# Fitting an antibody to an acyl carrier protein

An aspartate projects from a helix of the target, an acyl carrier protein from Microbacteriaceae, placing a negative charge beside a patch of nonpolar side chains. The binder facing it is an antibody Fv, made of VH and VL.

Target sequence: MADRAQFLSFLEEILEAPGGSVAFESDLEELGWDSLSDLGFIAGVDERFGKTVDPERLAESETPNDLYTLVFG

Starting design: VH: QVQLVQSGAEVKKPGASVKVSCKASGYTFTSHRIHWVRQAPGQGLEWMGWINPESGNTNYAQKFQGRVTMTRDTSISTAYMELSRLRSDDTAVYYCARPRFPLERGTFTLDNYWGQGTLVTVSS VL: DIQMTQSPSSLSASVGDRVTITCRASQSISFLLNWYQQKPGKAPKLLIYAADYLQSGVPSRFSGSGSGTDFTLTISSLQPEDFATYYCQQFKNYPRTFGQGTKVEIK

Computed backbone of the complex, before any changes:
Amino acid sequence: MADRAQFLSFLEEILEAPGGSVAFESDLEELGWDSLSDLGFIAGVDERFGKTVDPERLAESETPNDLYTLVFG
Amino acid sequence: QVQLVQSGAEVKKPGASVKVSCKASGYTFTSHRIHWVRQAPGQGLEWMGWINPESGNTNYAQKFQGRVTMTRDTSISTAYMELSRLRSDDTAVYYCARPRFPLERGTFTLDNYWGQGTLVTVSS
Amino acid sequence: DIQMTQSPSSLSASVGDRVTITCRASQSISFLLNWYQQKPGKAPKLLIYAADYLQSGVPSRFSGSGSGTDFTLTISSLQPEDFATYYCQQFKNYPRTFGQGTKVEIK
Repeated sequence: MADRAQFLSFLEEILEAPGGSVAFESDLEELGWDSLSDLGFIAGVDERFGKTVDPERLAESETPNDLYTLVFG
Repeated sequence: QVQLVQSGAEVKKPGASVKVSCKASGYTFTSHRIHWVRQAPGQGLEWMGWINPESGNTNYAQKFQGRVTMTRDTSISTAYMELSRLRSDDTAVYYCARPRFPLERGTFTLDNYWGQGTLVTVSS
Repeated sequence: DIQMTQSPSSLSASVGDRVTITCRASQSISFLLNWYQQKPGKAPKLLIYAADYLQSGVPSRFSGSGSGTDFTLTISSLQPEDFATYYCQQFKNYPRTFGQGTKVEIK
């Protein structure tokens, strides 16, 4: 189980973004989320959280909250 | 630079056990899983399982469940794979591997790191 | 388990030939497929990741394509150093599974 702060930190690692720069309602596109971010997310969710991410559902995500819901919701 | 160095070749009799080591260097050992893959002579690659070095948690392919034990010693950055009740069809080269993760921003340098392989021969 | 089937099992080709190797998954794996090259006595080497991304240091004559269940590795102009066995590997589900391999021999 990951808390919400831990999840945002994980996304900051994928994006190589400063700590505190990603919020649950941020716009993934404005954060620079791209196809390599998708790959990093799929791989990282498997490694850190033991979950399998559906790439089609991932492609529909617009916010970090969407990503969190996709993994834990 | 990341390096995985495995223990040397072994010859075993049927019914015995073998324990192969994989020493990691060049990165934080506990930050990445170690996978084990084997290859019988003249055959393809077969995934055996992984260990998470931080937690010690494992995930084994069902084929090896009950015969394989994966462990680690974080003080010497070393993973181990032990296979018991050996049969002649366990003769193979055993590899440890570290998958690449996370992706580095701005680069496509995604290295999968493999040990050099350990030949285990099981013969009567 | 997701079965990966490669075709052909082996081939012989001349330097300069275009070589195509296919890999079929028993169910959709989206783009979650790697290609490895293995030379005799060596560990496998990653060539292509996530179906069509070329690994750093791999010559541009290698390319990958496909999604879903059907994937292709292409060598546009075969070189003598490309003598090897090639494996596809899915990373959508556990257990991770590999194709049976395609051995490429240079005439």

Every structure and change in binding described here is computed, and none is measured. Numbering runs sequentially along each chain rather than by an antibody scheme. Binder residues are labelled VH or VL, and unlabelled residues belong to the target.

The aspartate is Asp46. Initially it forms salt bridges with VH Arg33 and VL Arg96 and a hydrogen bond with VL Tyr94. The nonpolar Leu36, Leu39, Ile42 and Pro55 lie mostly against VL. Each variant is compared with the parent, the best design up to that point.

## 1. VH Arg33Lys + VL Phe91Leu

Besides pairing with Asp46, VH Arg33 in CDR-H1 hydrogen-bonds to the backbone of Asp46 and Glu47. VL Phe91 in CDR-L3 rests on Leu39. The variant is predicted to bind far worse and cannot be reliably placed on the target. Lysine keeps the charge but may miss arginine's branched hydrogen bonding, although the VL swap could also be responsible.

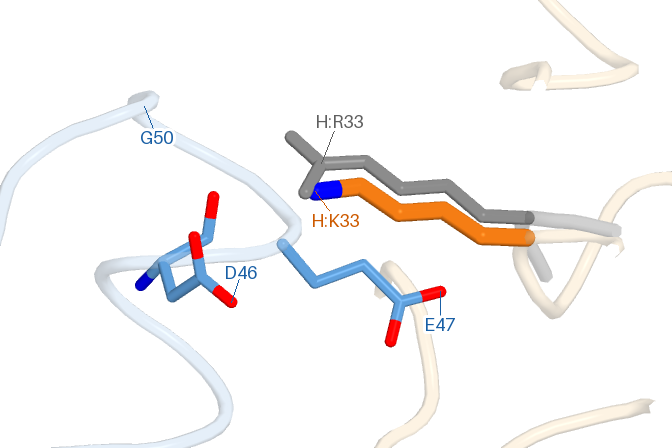
VH Arg33Lys, laid onto the parent's pose near Asp46 and Glu47, with the old side chain gray, the new one orange and target residues blue. Dashes in these pictures mark polar contacts in a single prediction; only those that persist from model to model count as bonds in the text.

## 2. VH Arg105Thr + VL Asn93Tyr

VH Arg105 in CDR-H3 only grazes Glu16, as VL Asn93 does Thr52. A large predicted loss follows, with no dependable model of the complex. Such faint contacts do not explain it. Removing a positive charge near an acidic target may matter, as may tyrosine's bulk.

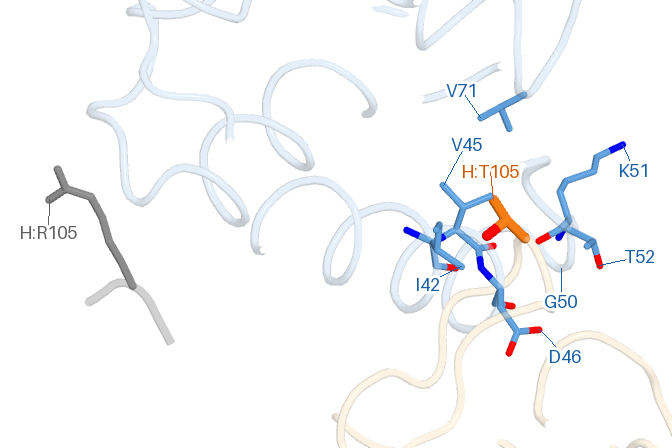
VH Arg105Thr, overlaid on the parent's pose, with Ile42, Asp46 and Thr52.

## 3. VH Phe101Ile + VH Phe108Leu + VL Phe31Ser + VL Phe91Trp

VH Phe101 covers Ala43, Gly44, Glu47 and Arg48, and VH Phe108 touches Leu36. VL Phe31 meets Ile42 and Pro55, and VL Phe91 meets Leu39. Together the swaps are expected to enhance affinity, and this variant becomes the parent.

VH Ile101 keeps Ala43 and Glu47, and VL Trp91 keeps Leu39, while VH Leu108 and VL Ser31 make no lasting contact. Elsewhere, VH Arg105 gains a salt bridge to Asp34 and VL Tyr49 leaves Leu39. Shedding bulky rings may let the loops settle differently, but no single swap can be credited.

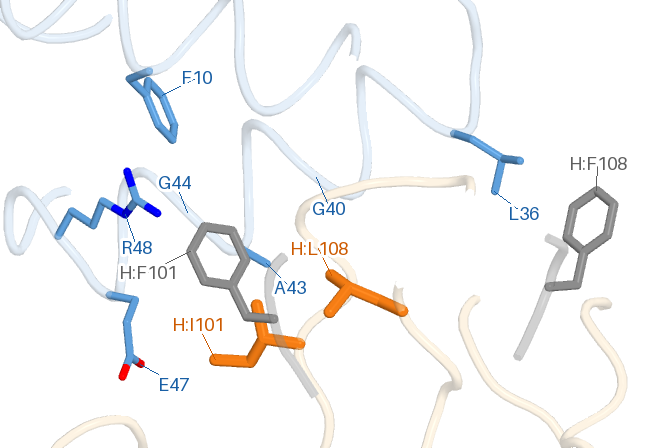
VH Phe101Ile + VH Phe108Leu beside Leu36, Ala43 and Glu47.

## 4. VL Arg96Pro

VL Arg96 reaches from CDR-L3 to form a salt bridge with Asp46. Predicted affinity decreases sharply, and no convincing binding arrangement emerges. This lone swap suggests that the salt bridge is important, though proline may also distort the loop.

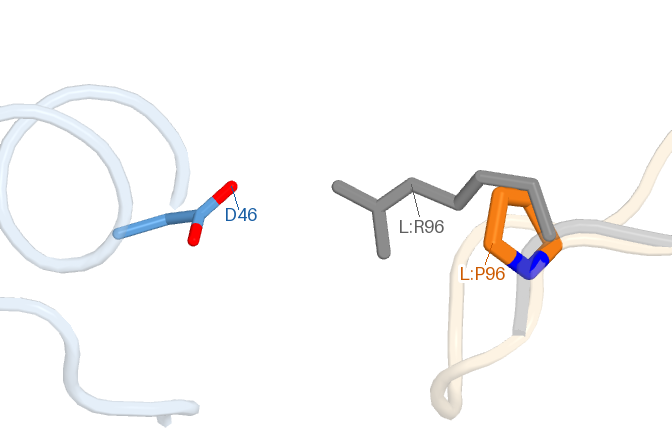
VL Arg96Pro, overlaid on the parent's pose beside Asp46.

## 5. VH Arg33Tyr + VH Thr107Leu + VL Leu32Ile + VL Tyr94His

VH Arg33 now pairs with both Asp46 and Glu47, and VL Tyr94 hydrogen-bonds to Asp46. VH Thr107 brushes Glu16, and VL Leu32 lies against Ile42. The variant is predicted to bind much more weakly, and its placement is uncertain. Disturbing the partners of Asp46 is a plausible cause, though the other swaps may contribute.

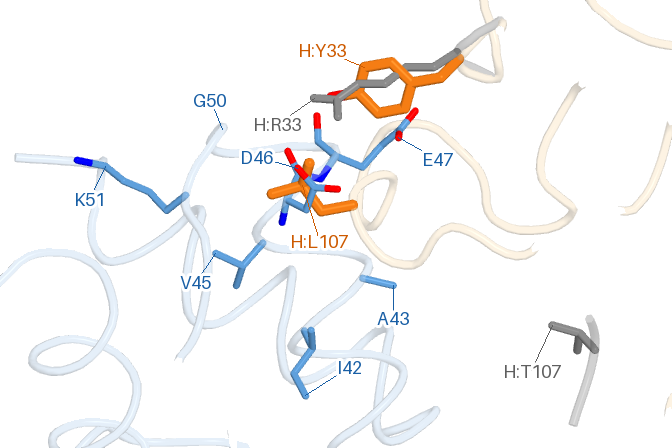
VH Arg33Tyr + VH Thr107Leu, overlaid on the parent's pose, with Ile42, Asp46 and Glu47.

## 6. VH Asn57Asp + VL Asn93Asp

VH Asn57 in CDR-H2 has no stable contact, and VL Asn93 just reaches Thr52. The result is a predicted gain, and both swaps are kept. Each adds negative charge with little change in shape. The contacts stay as they were and leave the gain unexplained.

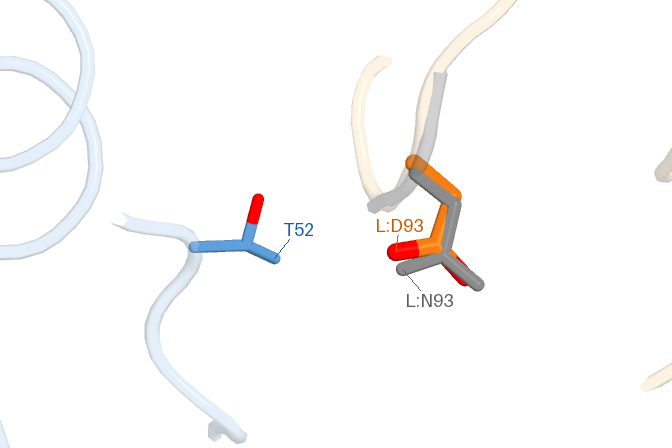
VL Asn93Asp next to Thr52.

## 7. VH Pro102Ser

VH Pro102 sits in CDR-H3 without engaging the target. With serine, the design is predicted to bind more tightly and becomes the parent.

The serine makes no lasting contact either, but its neighbors gain packing: VH Arg100 on Glu47, VH Ile101 on Ala43 and VH Leu103 on Leu36. Meanwhile, VH Arg33 loses a backbone hydrogen bond to Glu47, and VL Ala50 and VL Trp91 leave Leu39. Proline's ring restricts the backbone, so removing it probably lets the loop refit.

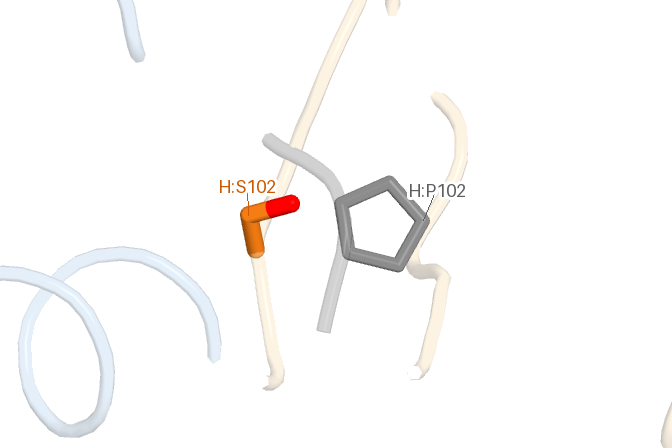
VH Pro102Ser, with no target residue close enough to draw.

## 8. VH Ile101Phe + VH Leu108Phe + VH Leu110Ile + VL Trp91Phe

VH Ile101 and VL Trp91 both touch Ala43, VH Leu108 now meets Leu36 and Leu39, and VH Leu110 has no regular partner. These swaps are expected to reduce affinity greatly.

VH Phe101 adds Gly40 and a backbone hydrogen bond to Glu47, VH Phe108 adds Gly40, VH Ile110 reaches Ala43, and VL Phe91 shifts to Ile42. However, VH Arg100 loses its packing on Glu47, and VH Gly106 its backbone bond to Glu16. The restored rings may displace CDR-H3, so added contacts need not mean a better fit.

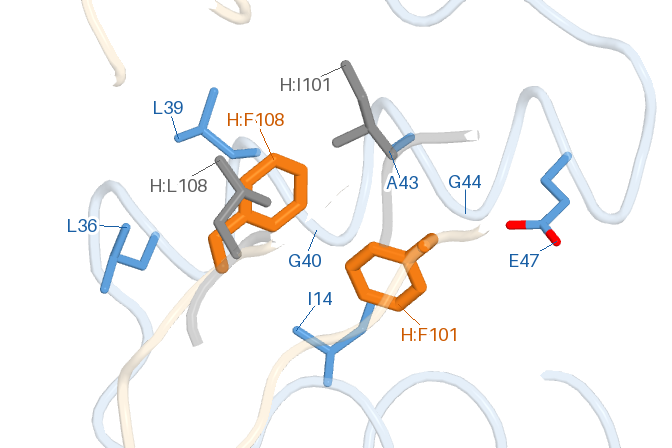
VH Leu108Phe + VH Ile101Phe near Leu36, Leu39, Gly40 and Ala43.

## 9. VH Ser31Asp + VH His32Tyr + VH Pro99Leu + VH Glu104Phe

Of the old residues, only VH Pro99 reaches the target, skimming Glu47. Predicted affinity increases, and all the swaps carry forward. None of the new side chains holds a contact, but VH Arg33 gains packing on Asp46, while VH Arg105 and VH Gly106 lose backbone bonds to Glu16. The benefit is probably indirect, perhaps through loop shape.

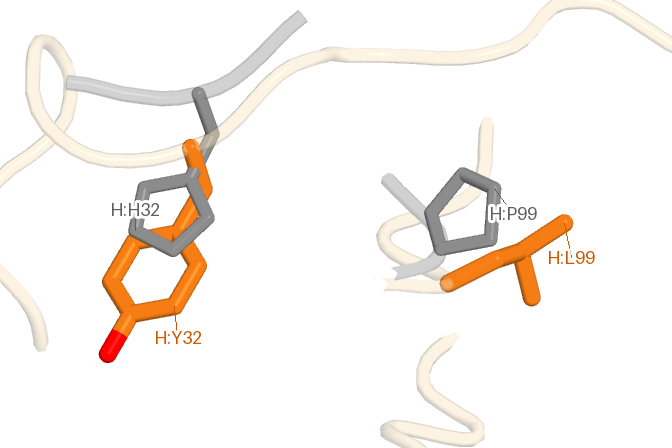
VH Pro99Leu + VH His32Tyr, with no target residue near enough to show.

## 10. VH Leu103Gln + VL Asp93Gln + VL Tyr94Leu + VL Arg96Lys

VH Leu103 nestles among Ile14, Leu36 and Gly40. VL Tyr94 and VL Arg96 hold Asp46, and VL Asp93 grazes Thr52. The predicted loss is large, and the complex cannot be modelled with confidence. The swaps alter both a nonpolar contact and the Asp46 network, and either change might suffice.

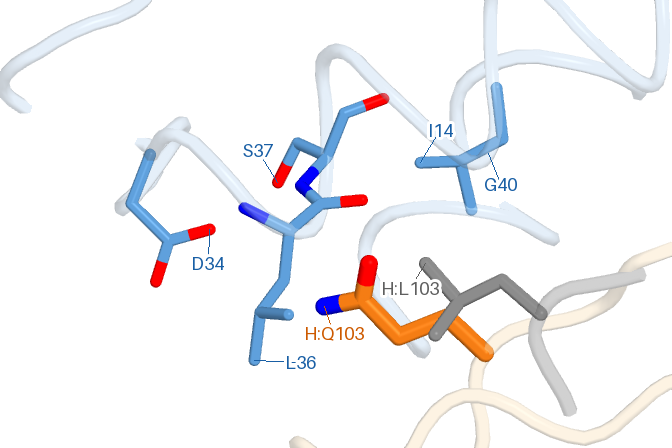
VH Leu103Gln with Ile14, Leu36 and Gly40.

## 11. VH Leu103Thr + VH Leu108Thr + VL Ser31Asn + VL Asp93Glu

VH Leu103 covers Ile14, Leu36 and Gly40, and VH Leu108 covers Leu39. VL Ser31 and VL Asp93 lightly touch Leu39 and Thr52, respectively. This variant is predicted to bind worse.

VH Thr103 retains only Gly40, VH Thr108 and VL Asn31 make glancing contacts, and VL Glu93 leaves Thr52. VH Arg100 also loses its salt bridge to Glu47 and approaches the like-charged Arg48. Threonine is probably too short and polar to replace these leucines.

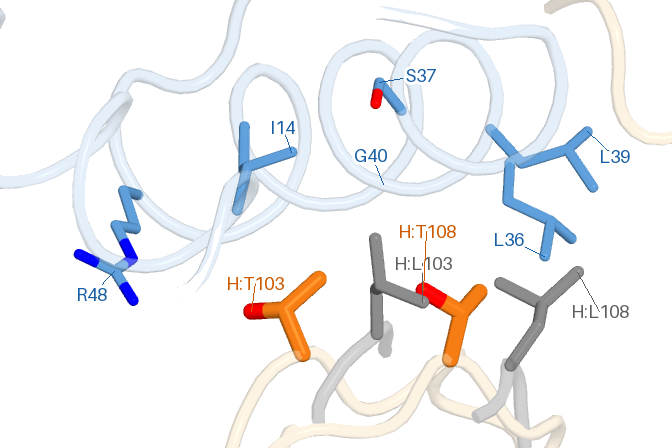
VH Leu103Thr + VH Leu108Thr facing Ile14, Leu36, Leu39 and Gly40.

## 12. VH Leu110Ala

VH Leu110, near the end of CDR-H3, has no persistent target contact. Trimming it is expected to enhance affinity, and the swap joins the parent. Alanine makes no contact either, but VL Ala50 regains Leu39 while VH Ile101 leaves Ala43. A smaller side chain may ease packing within the antibody.

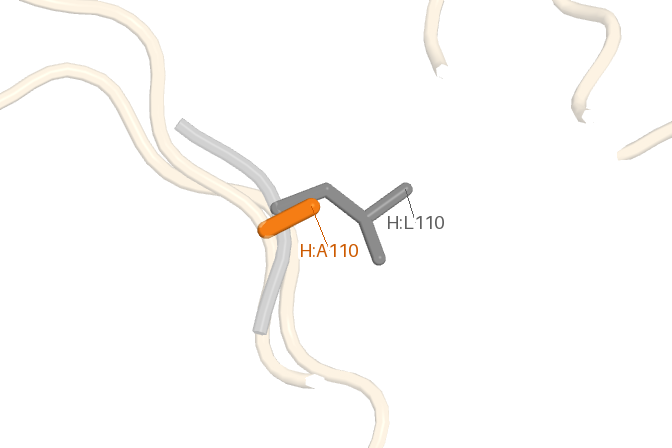
VH Leu110Ala, with no target residue within drawing range.

## 13. VH Arg33Glu + VH Leu103Asp + VL Ser28Lys + VL Tyr53Trp

VH Arg33 pairs with Asp46 and Glu47, and VH Leu103 occupies its nonpolar patch. VL Ser28 brushes Glu56, and VL Tyr53 in CDR-L2 rests on Leu39. Predicted affinity decreases steeply, leaving no trustworthy bound structure. Likely contributors are repulsion between VH Glu33 and the acidic pair, and the cost of burying VH Asp103.

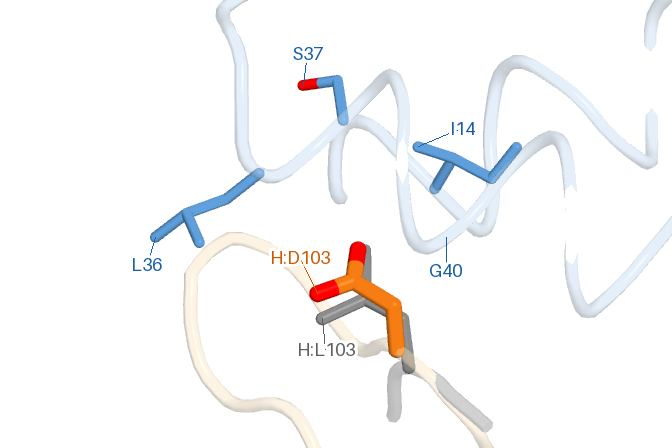
VH Leu103Asp beside Ile14, Leu36 and Gly40.

## 14. VH Arg33Leu + VH Arg100Leu + VH Arg105Asn + VL Tyr53Phe

VH Arg33 forms salt bridges with Asp46 and Glu47, and VH Arg100 with Glu47. VH Arg105 skims Glu16, and VL Tyr53 touches Leu39. The variant is predicted to bind more weakly.

Both leucines lie against Glu47 but cannot balance its charge. VH Asn105 makes a backbone hydrogen bond to Glu16, and VL Phe53 spans Leu36 and Leu39. These additions apparently fail to repay the lost salt bridges.

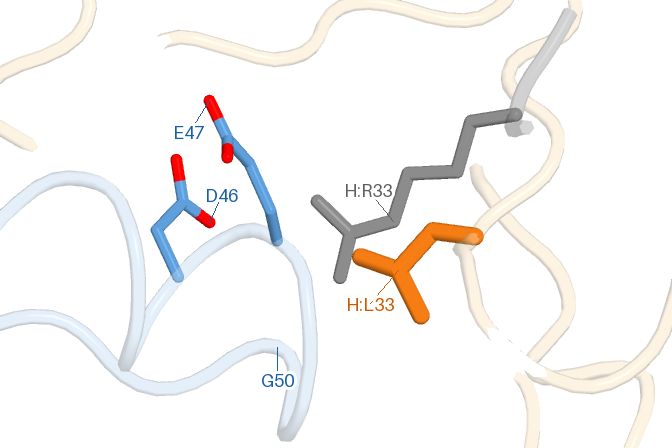
VH Arg33Leu near Asp46, Glu47 and Gly50.

## 15. VH Leu103Tyr

VH Leu103 sits against Ile14, Leu36 and Gly40. Tyrosine brings a predicted loss. It touches the same residues, but VL Ala50 slips off Leu39. The patch seems to suit leucine's size and shape better than a rigid ring.

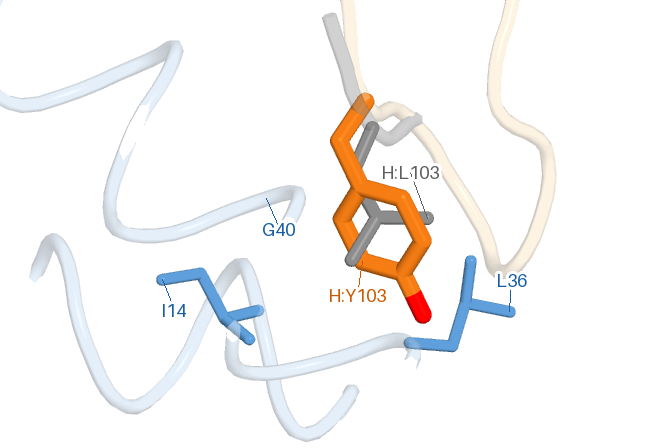
VH Leu103Tyr among Ile14, Leu36 and Gly40.

## 16. VH Leu103Phe + VH Arg105Lys + VL Tyr53Val + VL Trp91Phe

VH Leu103 fills the same patch, VH Arg105 grazes Glu16, VL Tyr53 meets Leu39, and VL Trp91 meets Ala43. The combination is predicted to bind far worse. The new VH residues preserve those contacts, whereas VL Val53, VL Phe91 and the unchanged VL Ala50 disengage. Lost VL packing plausibly compounds the cost of a ring at VH position 103.

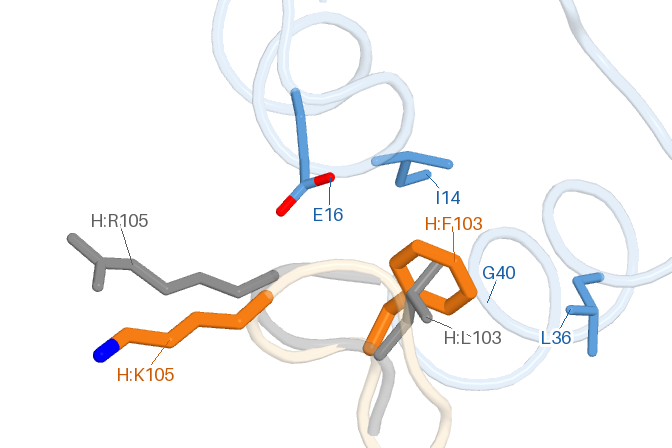
VH Leu103Phe + VH Arg105Lys with Ile14, Glu16, Leu36 and Gly40.

## 17. VH Gly106Lys

VH Gly106 makes a backbone hydrogen bond to Glu16. Predicted affinity is essentially unchanged, so the parent stays. The lysine leans on Leu15 instead, and VH Arg105 settles against Glu16, perhaps offsetting the missing bond.

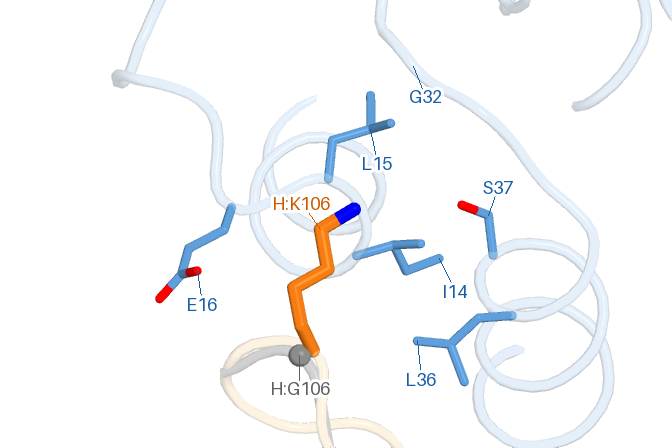
VH Gly106Lys near Ile14, Leu15 and Glu16.

## 18. VH Arg33Gln + VH Gly106Pro + VL Asp93Thr + VL Tyr94Phe

VH Arg33 pairs with Asp46 and Glu47, VL Tyr94 bonds to Asp46, VH Gly106 bonds to Glu16, and VL Asp93 brushes Thr52. These swaps are expected to reduce affinity.

VH Gln33 hydrogen-bonds to the backbone of Asp46 and Glu47 but forms no salt bridge. VL Phe94, lacking the hydroxyl, moves to Gly50 and Thr52. VH Pro106 only grazes Leu36, and VL Thr93 still brushes Thr52. A thinner network around Asp46 is the likely cost.

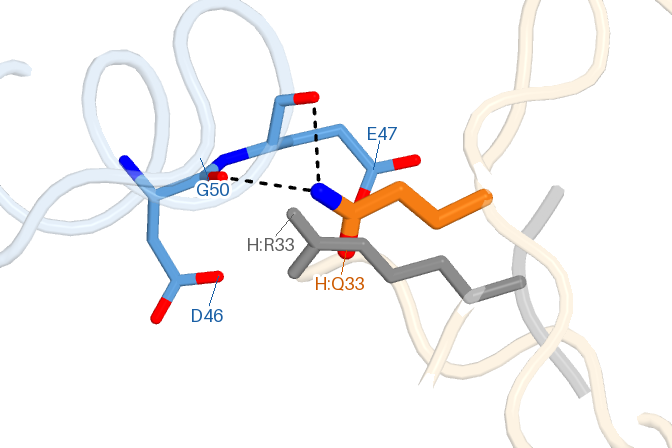
VH Arg33Gln beside Asp46, Glu47 and Gly50.

## What this target wants from a binder

The best design is variant 12, which accumulates the swaps of variants 3, 6, 7, 9 and 12. It is predicted to bind far better than the starting design, and its interface is modelled with confidence.

Final design: VH: QVQLVQSGAEVKKPGASVKVSCKASGYTFTDYRIHWVRQAPGQGLEWMGWINPESGDTNYAQKFQGRVTMTRDTSISTAYMELSRLRSDDTAVYYCARLRISLFRGTLTADNYWGQGTLVTVSS VL: DIQMTQSPSSLSASVGDRVTITCRASQSISSLLNWYQQKPGKAPKLLIYAADYLQSGVPSRFSGSGSGTDFTLTISSLQPEDFATYYCQQWKDYPRTFGQGTKVEIK

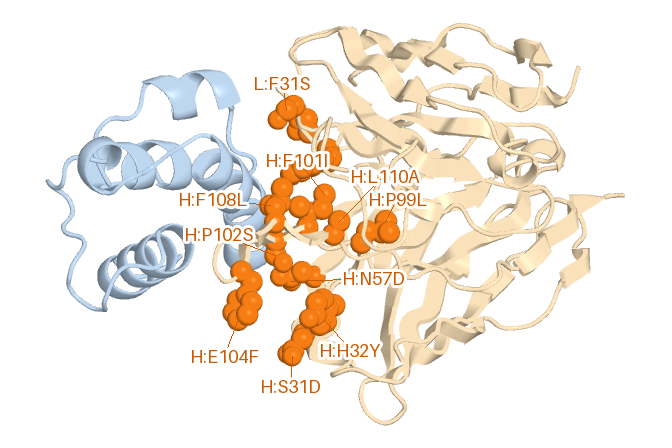
The final complex, with the target pale blue, the binder pale orange and side chains that differ from the start as orange spheres.

The predictions favor positive charge and hydrogen-bond donors around the acidic pair: VL Arg96 and VL Tyr94 at Asp46, VH Arg100 at Glu47, and VH Arg33 spanning both. Every variant that alters one of these gives a predicted loss, although only VL Arg96 is tested alone.

On the nonpolar surface, they favor medium-sized aliphatic side chains from CDR-H3, with VH Leu103 on Ile14, Leu36 and Gly40, and VH Leu108 on Leu39. VL completes the cover, with VL Ala50 and VL Tyr53 on Leu39, VL Trp91 on Ala43, VL Leu32 on Ile42, and VL Ser30 and VL Lys92 on Pro55. Behind the interface, the small VH Ser102 and VH Ala110 each bring a predicted gain, probably by letting the loop settle.

The changes to avoid, by these predictions, are stripping charge or hydrogen bonds from the partners of Asp46 and Glu47, putting polar or aromatic residues in place of the contacting CDR-H3 leucines, and shrinking the VL aromatics that cover Leu39 and Ala43.